# Minibinder swaps against a bacterial Group 1 truncated hemoglobin

The target is a Group 1 truncated hemoglobin from bacteria: MGSAKRAEYEEMGGQVILEHISKVFYDKIYEDPWLKQYFVNVPQEHIERQQVMFMQAALGGENLYCGQTPPAAHKHMYITDDLYRARQVLLDEAFVECNASQNLIEKWLRIDDAFFNRIVKASPQDCQVRYKSDTILDFPRPLH

The starting minibinder, and first baseline, is: NPLSPEGERELLEMFLIFIHGKLGVGDDPKDAYRLAQEILERWPDSPEVPEAQRLKDEAERKINQ

The two are predicted to dock like this:
């Protein structure tokens, strides 16, 4: 890992800020009537650790990430533009609440946006199960 | 719609991160090979090509073990 990128990562707050943002963000996701349905069998602390390891590697910290690529991890989910934007609203709120630096916000969103076209789907038929017993997740926006 | 040049660079950098994980603890050299080959095909003029080639060769060796 380049020393300049690592120094910038530490200047942005390193692992500590990533843990704070991830906790606030997933607290909001797991309370959201629509988004929470996509995580019903996923322990929140597990997904928080995965998010921290992913962003740490991406932002110049140690690369301990062994999870799936974002497209592979989301191929079973019917993620529309509306669902993606609902997630990003909660992420923006987490950035504000954690006093994330502008540099961190810009880098995090650039990483998310790089995968947008590979994650957002036009039709439920574009989804694929991850394994034989898996299901396709497609939940309409709740009325409230 | 194509990614911006900055978005393409970000995606390339993320592919390298995934390849390292897949060659390490993730132990998925076939997928590492596939990602490394995609870098070479999609970004043939990037400064990261020598690293992607080295990683592709490493993945191939692990596949053949």
């Amino acid at each position: 890992m380049g020393s300049a990128k690592r120094a910038e990562y530490e200047e942005m707050g390193g692992q500590v800020i990533l843990e704070h943002i991830s906790k606030v963000f997933y607290d909001k996701i797991y309370e959201d009537p629509w988004l929470k349905q996509y995580f019903v069998n996923v322990p929140q602390e597990h997904i928080e650790r995965q998010q921290v390891m992913f962003m740490q590697a991406a932002l110049g910290g140690e690369n301990l990430y062994c999870g799936q690529t974002p497209p592979a991890a989301h191929k079973h989910m019917y993620i529309t533009d509306d669902l993606y934007r609902a997630r990003q609203v909660l992420l923006d709120e987490a950035f504000v609440e954690c006093n994330a630096s502008q540099n961190l916000i810009e880098k995090w969103l650039r990483i998310d946006d790089a995968f947008f076209n590979r994650i957002v789907k036009a039709s439920p038929q574009d989804c694929q199960v991850r394994y034989k017993s898996d299901t396709i997740l497609d939940f309409p926006r709740p009325l409230h | 719609n194509p990614l911006s040049p900055e978005g393409e660079r970000e995606l390339l950098e993320m592919f390298l991160i995934f390849i390292h994980g897949k060659l390490g603890v993730g132990d998925d050299p076939k997928d590492a090979y596939r990602l490394a080959q995609e870098i070479l095909e999609r970004w043939p003029d990037s400064p990261e090509v020598p690293e992607a080639q080295r990683l592709k060769d490493e993945a191939e060796r692990k596949i053949n073990q």

All structures and effects described here come from a structural model, so they are plausible predictions that no experiment has checked.

## The middle of helix 1 and its neighbors

The first mutant combines E13K and I17T in binder helix 1, and computed binding goes down sharply. E13 forms a salt bridge with target K5, whereas lysine, now of like charge, finds no steady partner. T17 keeps the backbone hydrogen bond to target N63 and still touches A57, but no longer reaches A58. Either loss could contribute.

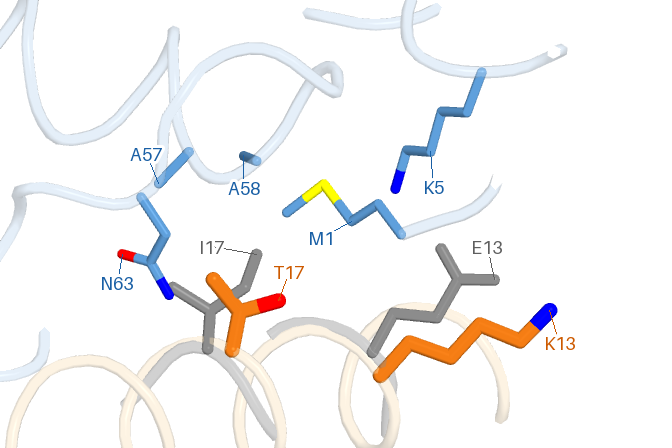
I17T and E13K near target K5, A57, A58 and N63, with old side chains gray, new ones orange and target residues blue. Dashes in these pictures mark polar contacts in a single prediction; the text counts only contacts that most of the models share.

With M14W and E38A, the design is a much poorer predicted binder. In the baseline, M14 lies against target F54, A58 and F115, and E38 in helix 2 pairs with target R118. The mutant cannot be placed reliably. Tryptophan may be too bulky for the methionine site, and alanine cannot form the salt bridge.

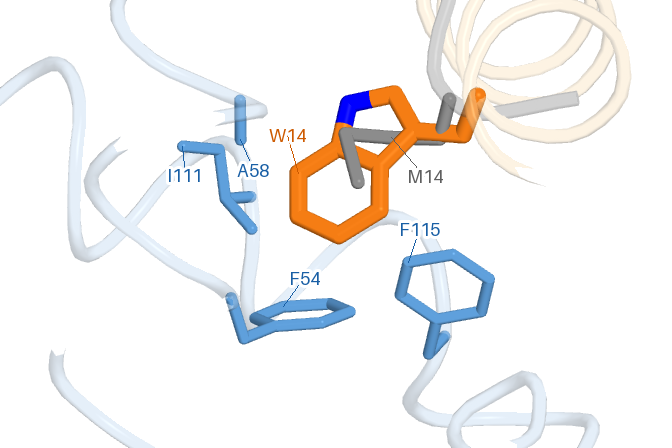
M14W beside target F54, A58, I111 and F115.

Predicted binding is far weaker for L3F with F18M. In the binder's N-terminal loop, residue 3 shifts from target A114 to N117. The F18 ring spans target F54, Y65, T69, P70 and F115, of which methionine keeps only T69 and F115. Binder N1 and E13 also lose their polar contacts, and new contacts elsewhere evidently fail to compensate.

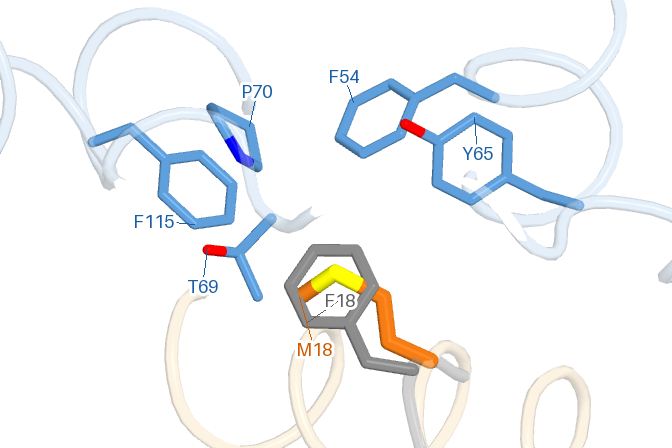
F18M among target F54, Y65, T69, P70 and F115.

The E13P and D27E mutant is greatly inferior by the score, and its position on the target is uncertain. Proline cannot pair with target K5 as E13 does, and lacks the amide hydrogen that a helix needs. It is the likelier cause, since the binder's loop residue D27 has no stable target contact to lose.

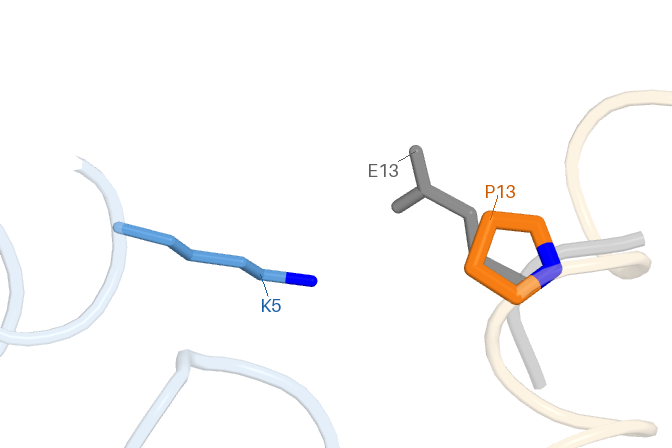
E13P near target K5.

F15Q and E38F together make the modelled interaction much weaker. Binder residue 15 only grazes the target before and after. At 38, the salt bridge to target R118 gives way to a glancing aromatic contact. That lost charge pairing is a plausible explanation, though it is not tested alone.

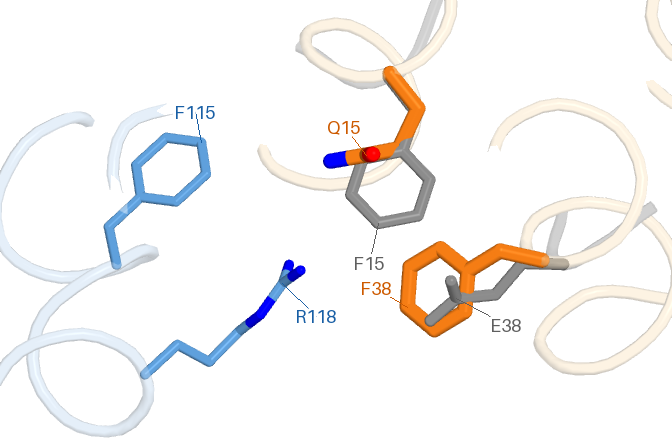
F15Q and E38F near target F115 and R118.

For M14I with F18Y, computed binding goes down steeply, and no dependable binding arrangement emerges. Both original residues rest on target F54 and F115. Isoleucine branches near the backbone and tyrosine adds a hydroxyl, so these modest changes may fit that shared nonpolar surface poorly.

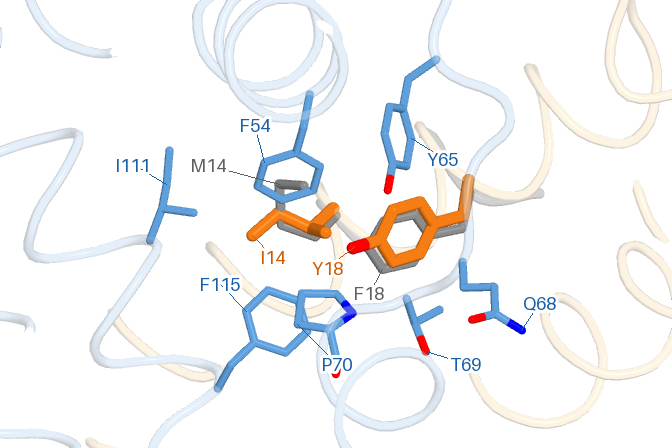
F18Y and M14I near target F54, Y65, T69, P70, I111 and F115.

## The N-terminus and both ends of helix 1

Pairing G7L with F18M leaves predicted binding about the same, so the baseline stays. G7 hardly reaches target A114, while leucine sits against both D113 and A114. M18 contacts target T69, P70 and F115 but gives up F54 and Y65. Added packing and a new salt bridge from binder E10 to target R110 may offset that loss. F18M therefore need not be costly in every combination.

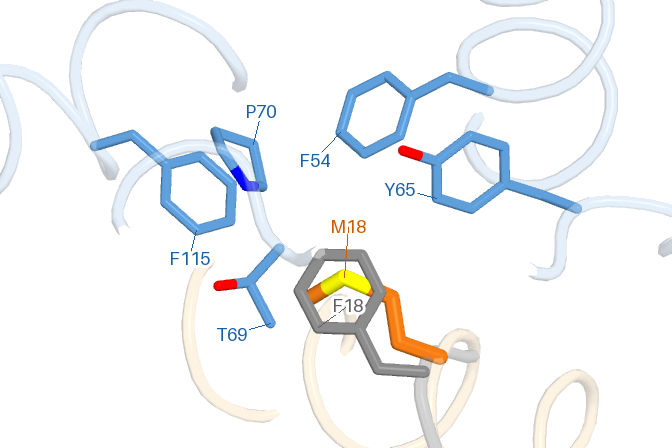
F18M beside target F54, Y65, T69, P70 and F115.

N1R with G7S gives a better predicted binder, which becomes the baseline. Arginine retains the backbone hydrogen bond to target N117, adds a salt bridge to D113 and leans on F116. Serine, early in helix 1, also hydrogen-bonds to target D113. A positive charge and a small hydroxyl both suit this carboxylate, and their separate shares are unknown.

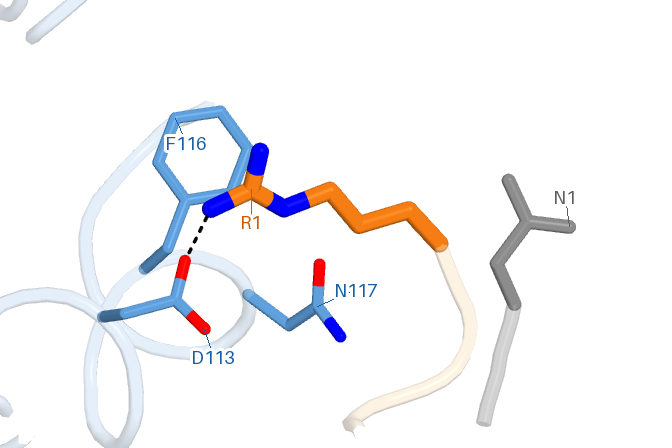
N1R with target D113, F116 and N117.

The modelled interaction gets stronger with E10T and K22R, and both swaps are carried forward. T10 touches the same target residues as glutamate, R110, I111 and A114, with a compact, uncharged side chain. K22 merely brushes target G67 and T69, whereas arginine hydrogen-bonds to the G67 backbone. Binder I17 picks up target A58. The bridge from binder E13 to target K5 disappears, which suggests it is dispensable.

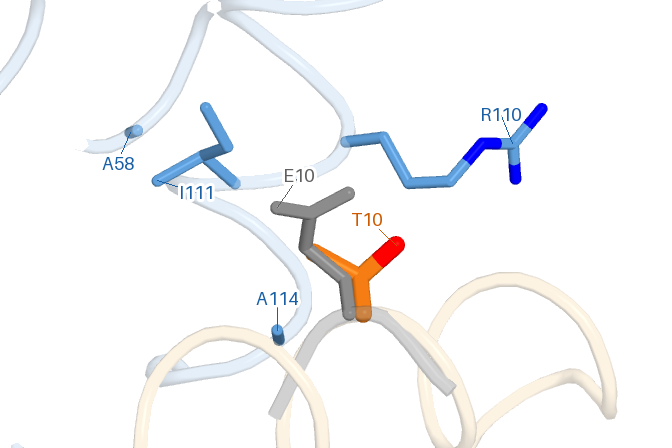
E10T near target A58, R110, I111 and A114.

R1G with the reversion T10E is inferior by the score. Glycine keeps the backbone bond to target N117 but loses the contacts with D113 and F116, and binder S7 also lets go of D113. Residue 10 keeps its partners, so the contacts point mainly to the missing arginine.

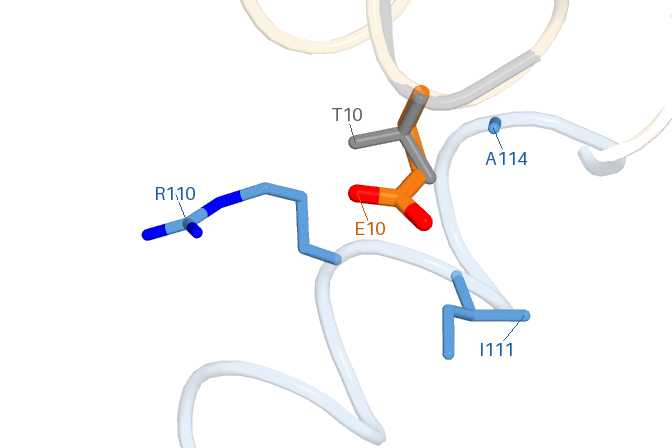
T10E against target R110, I111 and A114.

Computed binding goes up with F15H and G21N, making this mutant the baseline. F15 has no steady contact here, and histidine only skims target R118. The clearer change is at 21, where glycine barely meets the target's loop and asparagine hydrogen-bonds to the backbone of N63 and Y65. An amide can both donate and accept hydrogen bonds, which probably suits this exposed main chain.

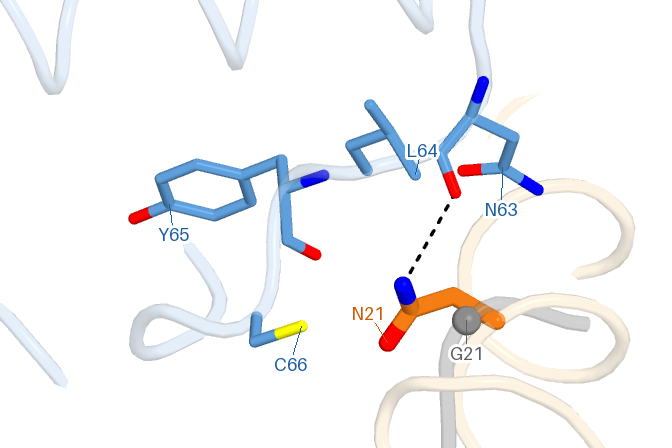
G21N beside target N63, L64, Y65 and C66.

## The central patch and helix 2

With M14E and R42Y, predicted binding is essentially unchanged, and neither swap is kept. E14 still meets target A58 and F115 but loses F54, while binder F18 loses target F115. In helix 2, tyrosine packs against target R118, where R42 had placed a like charge. Relief of that repulsion may balance poorer central packing. Even so, the contacts do not explain why glutamate is tolerated on so nonpolar a surface.

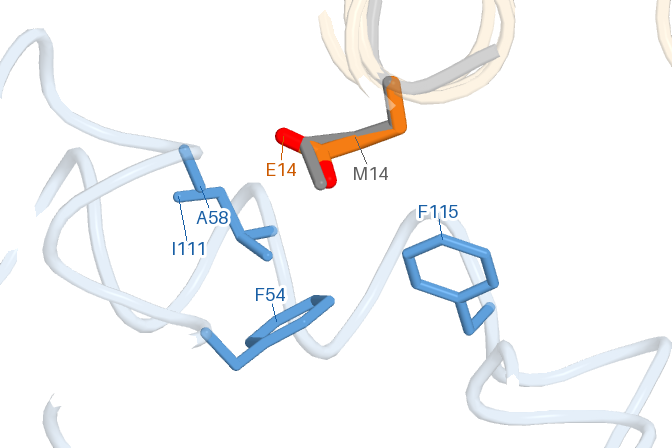
M14E near target F54, A58, I111 and F115.

## Along the binding face of helix 1

T10Y with N21I is a far poorer predicted binder, with no trustworthy pose. Isoleucine cannot make the side-chain hydrogen bonds of N21 to the target's N63 and Y65 backbone. Tyrosine may also crowd the spot where T10 meets target R110, I111 and A114.

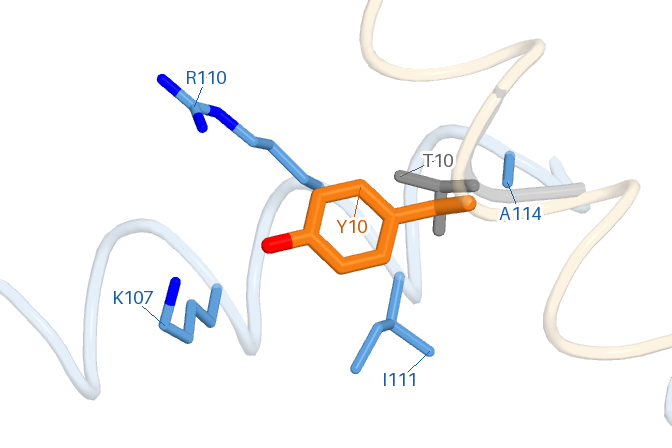
T10Y near target K107, R110, I111 and A114.

S7N and T10N make the modelled interaction weaker. N7 preserves the hydrogen bond to target D113 and adds packing there and on A114. N10, however, loses target I111 and only grazes R110 and A114, while binder L11 loses A114 too. Looser packing around position 10 seems to outweigh a new salt bridge from binder E6 to target R110.

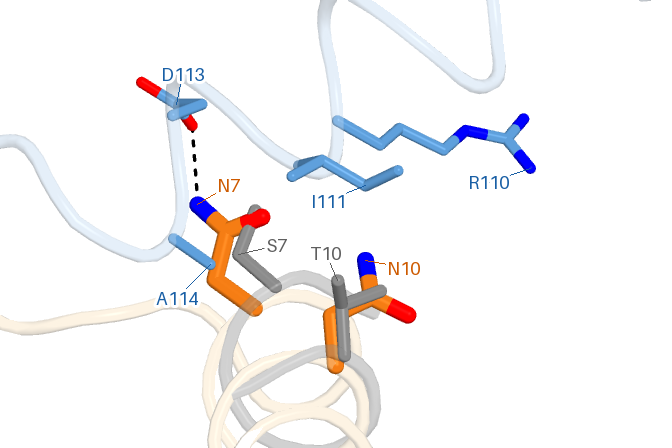
S7N and T10N with target R110, I111, D113 and A114.

Predicted binding is much weaker after R1T and R22F. Threonine keeps only the backbone bond to target N117. In this baseline R22 hydrogen-bonds to the backbone of target Y65 and G67, whereas phenylalanine simply rests on T69. Binder S7 also loses target D113, and binder N21 loses N63, so polar anchoring appears to suffer at both ends of the helix.

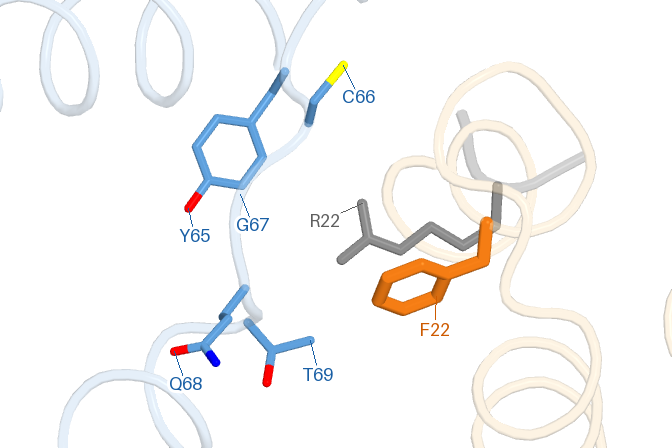
R22F beside the target loop from Y65 to T69.

For S7F with I17V, computed binding goes down. Phenylalanine covers target R110, D113 and A114 but cannot replace serine's hydrogen bond. Binder R1 loses its bond to target N117, and T10 loses R110, perhaps displaced by the ring. Valine, like threonine earlier, keeps target A57 and N63 but falls short of A58.

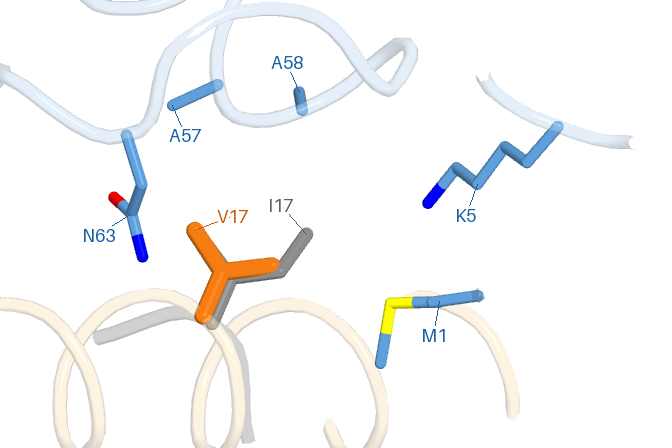
I17V near target K5, A57, A58 and N63.

The L3Y and F18H mutant is inferior by the score. Tyrosine turns a marginal contact into packing on target N117 and R118, with a hydrogen bond to the latter. The smaller, more polar H18 keeps only target F54, losing Y65, T69, P70 and F115. Binder E8 takes over from E38 in pairing with target R118, and binder S7 loses its bond to D113. These losses apparently exceed the gains.

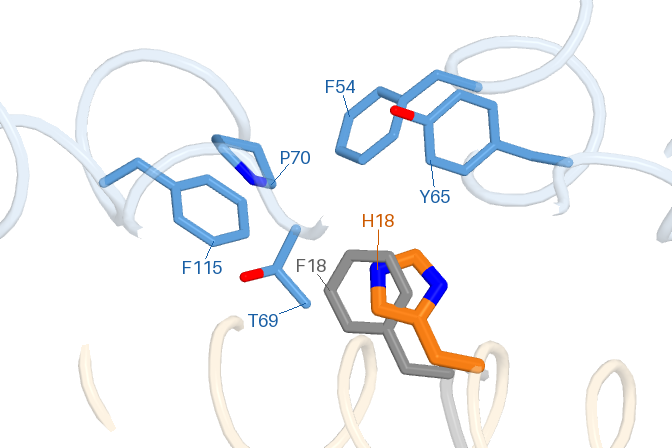
F18H among target F54, Y65, T69, P70 and F115.

## The whole interface

The best design carries N1R, G7S, E10T, F15H, G21N and K22R. It is a far better predicted binder than the start, and its modelled interface is confident.

Its sequence is: RPLSPESERTLLEMHLIFIHNRLGVGDDPKDAYRLAQEILERWPDSPEVPEAQRLKDEAERKINQ

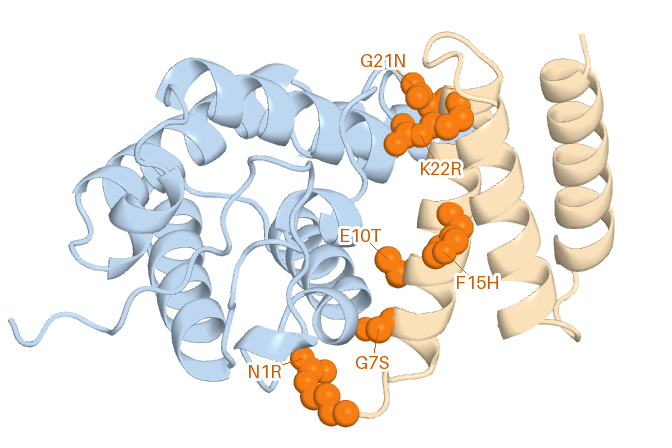
The final complex, with the target pale blue, the binder pale orange and side chains that differ from the start as orange spheres.

Every swap was tested with a partner, so preferences at single positions are inferences. The predictions favor a helix with a nonpolar center and polar anchors at both ends. Binder M14 and F18 cover target F54 and F115, with F18 extending to Y65, T69 and P70. Binder L11 adds packing on target A114, F115 and R118, and I17 is long enough to reach both A57 and A58.

At the N-terminal end, the predictions favor a long cation at binder position 1 and a small hydrogen-bond donor at 7, both facing target D113. Compact threonine at 10 suits target R110, I111 and A114. At the other end, they favor an amide at 21 and arginine at 22 to bond with the target's loop backbone at N63, Y65 and G67. In helix 2, an acidic residue at 38 complements target R118, while the nearby R42 remains a possible source of repulsion.

The predictions disfavor combinations that put proline in helix 1, large rings at 7, 10 or 14, shorter side chains at 17, or polar rings at 18. They also disfavor trading the hydrogen-bonding groups at 1, 21 and 22 for side chains that cannot make the same bonds. Glutamate at 14 and methionine at 18 each hold level only alongside a swap that adds contact elsewhere.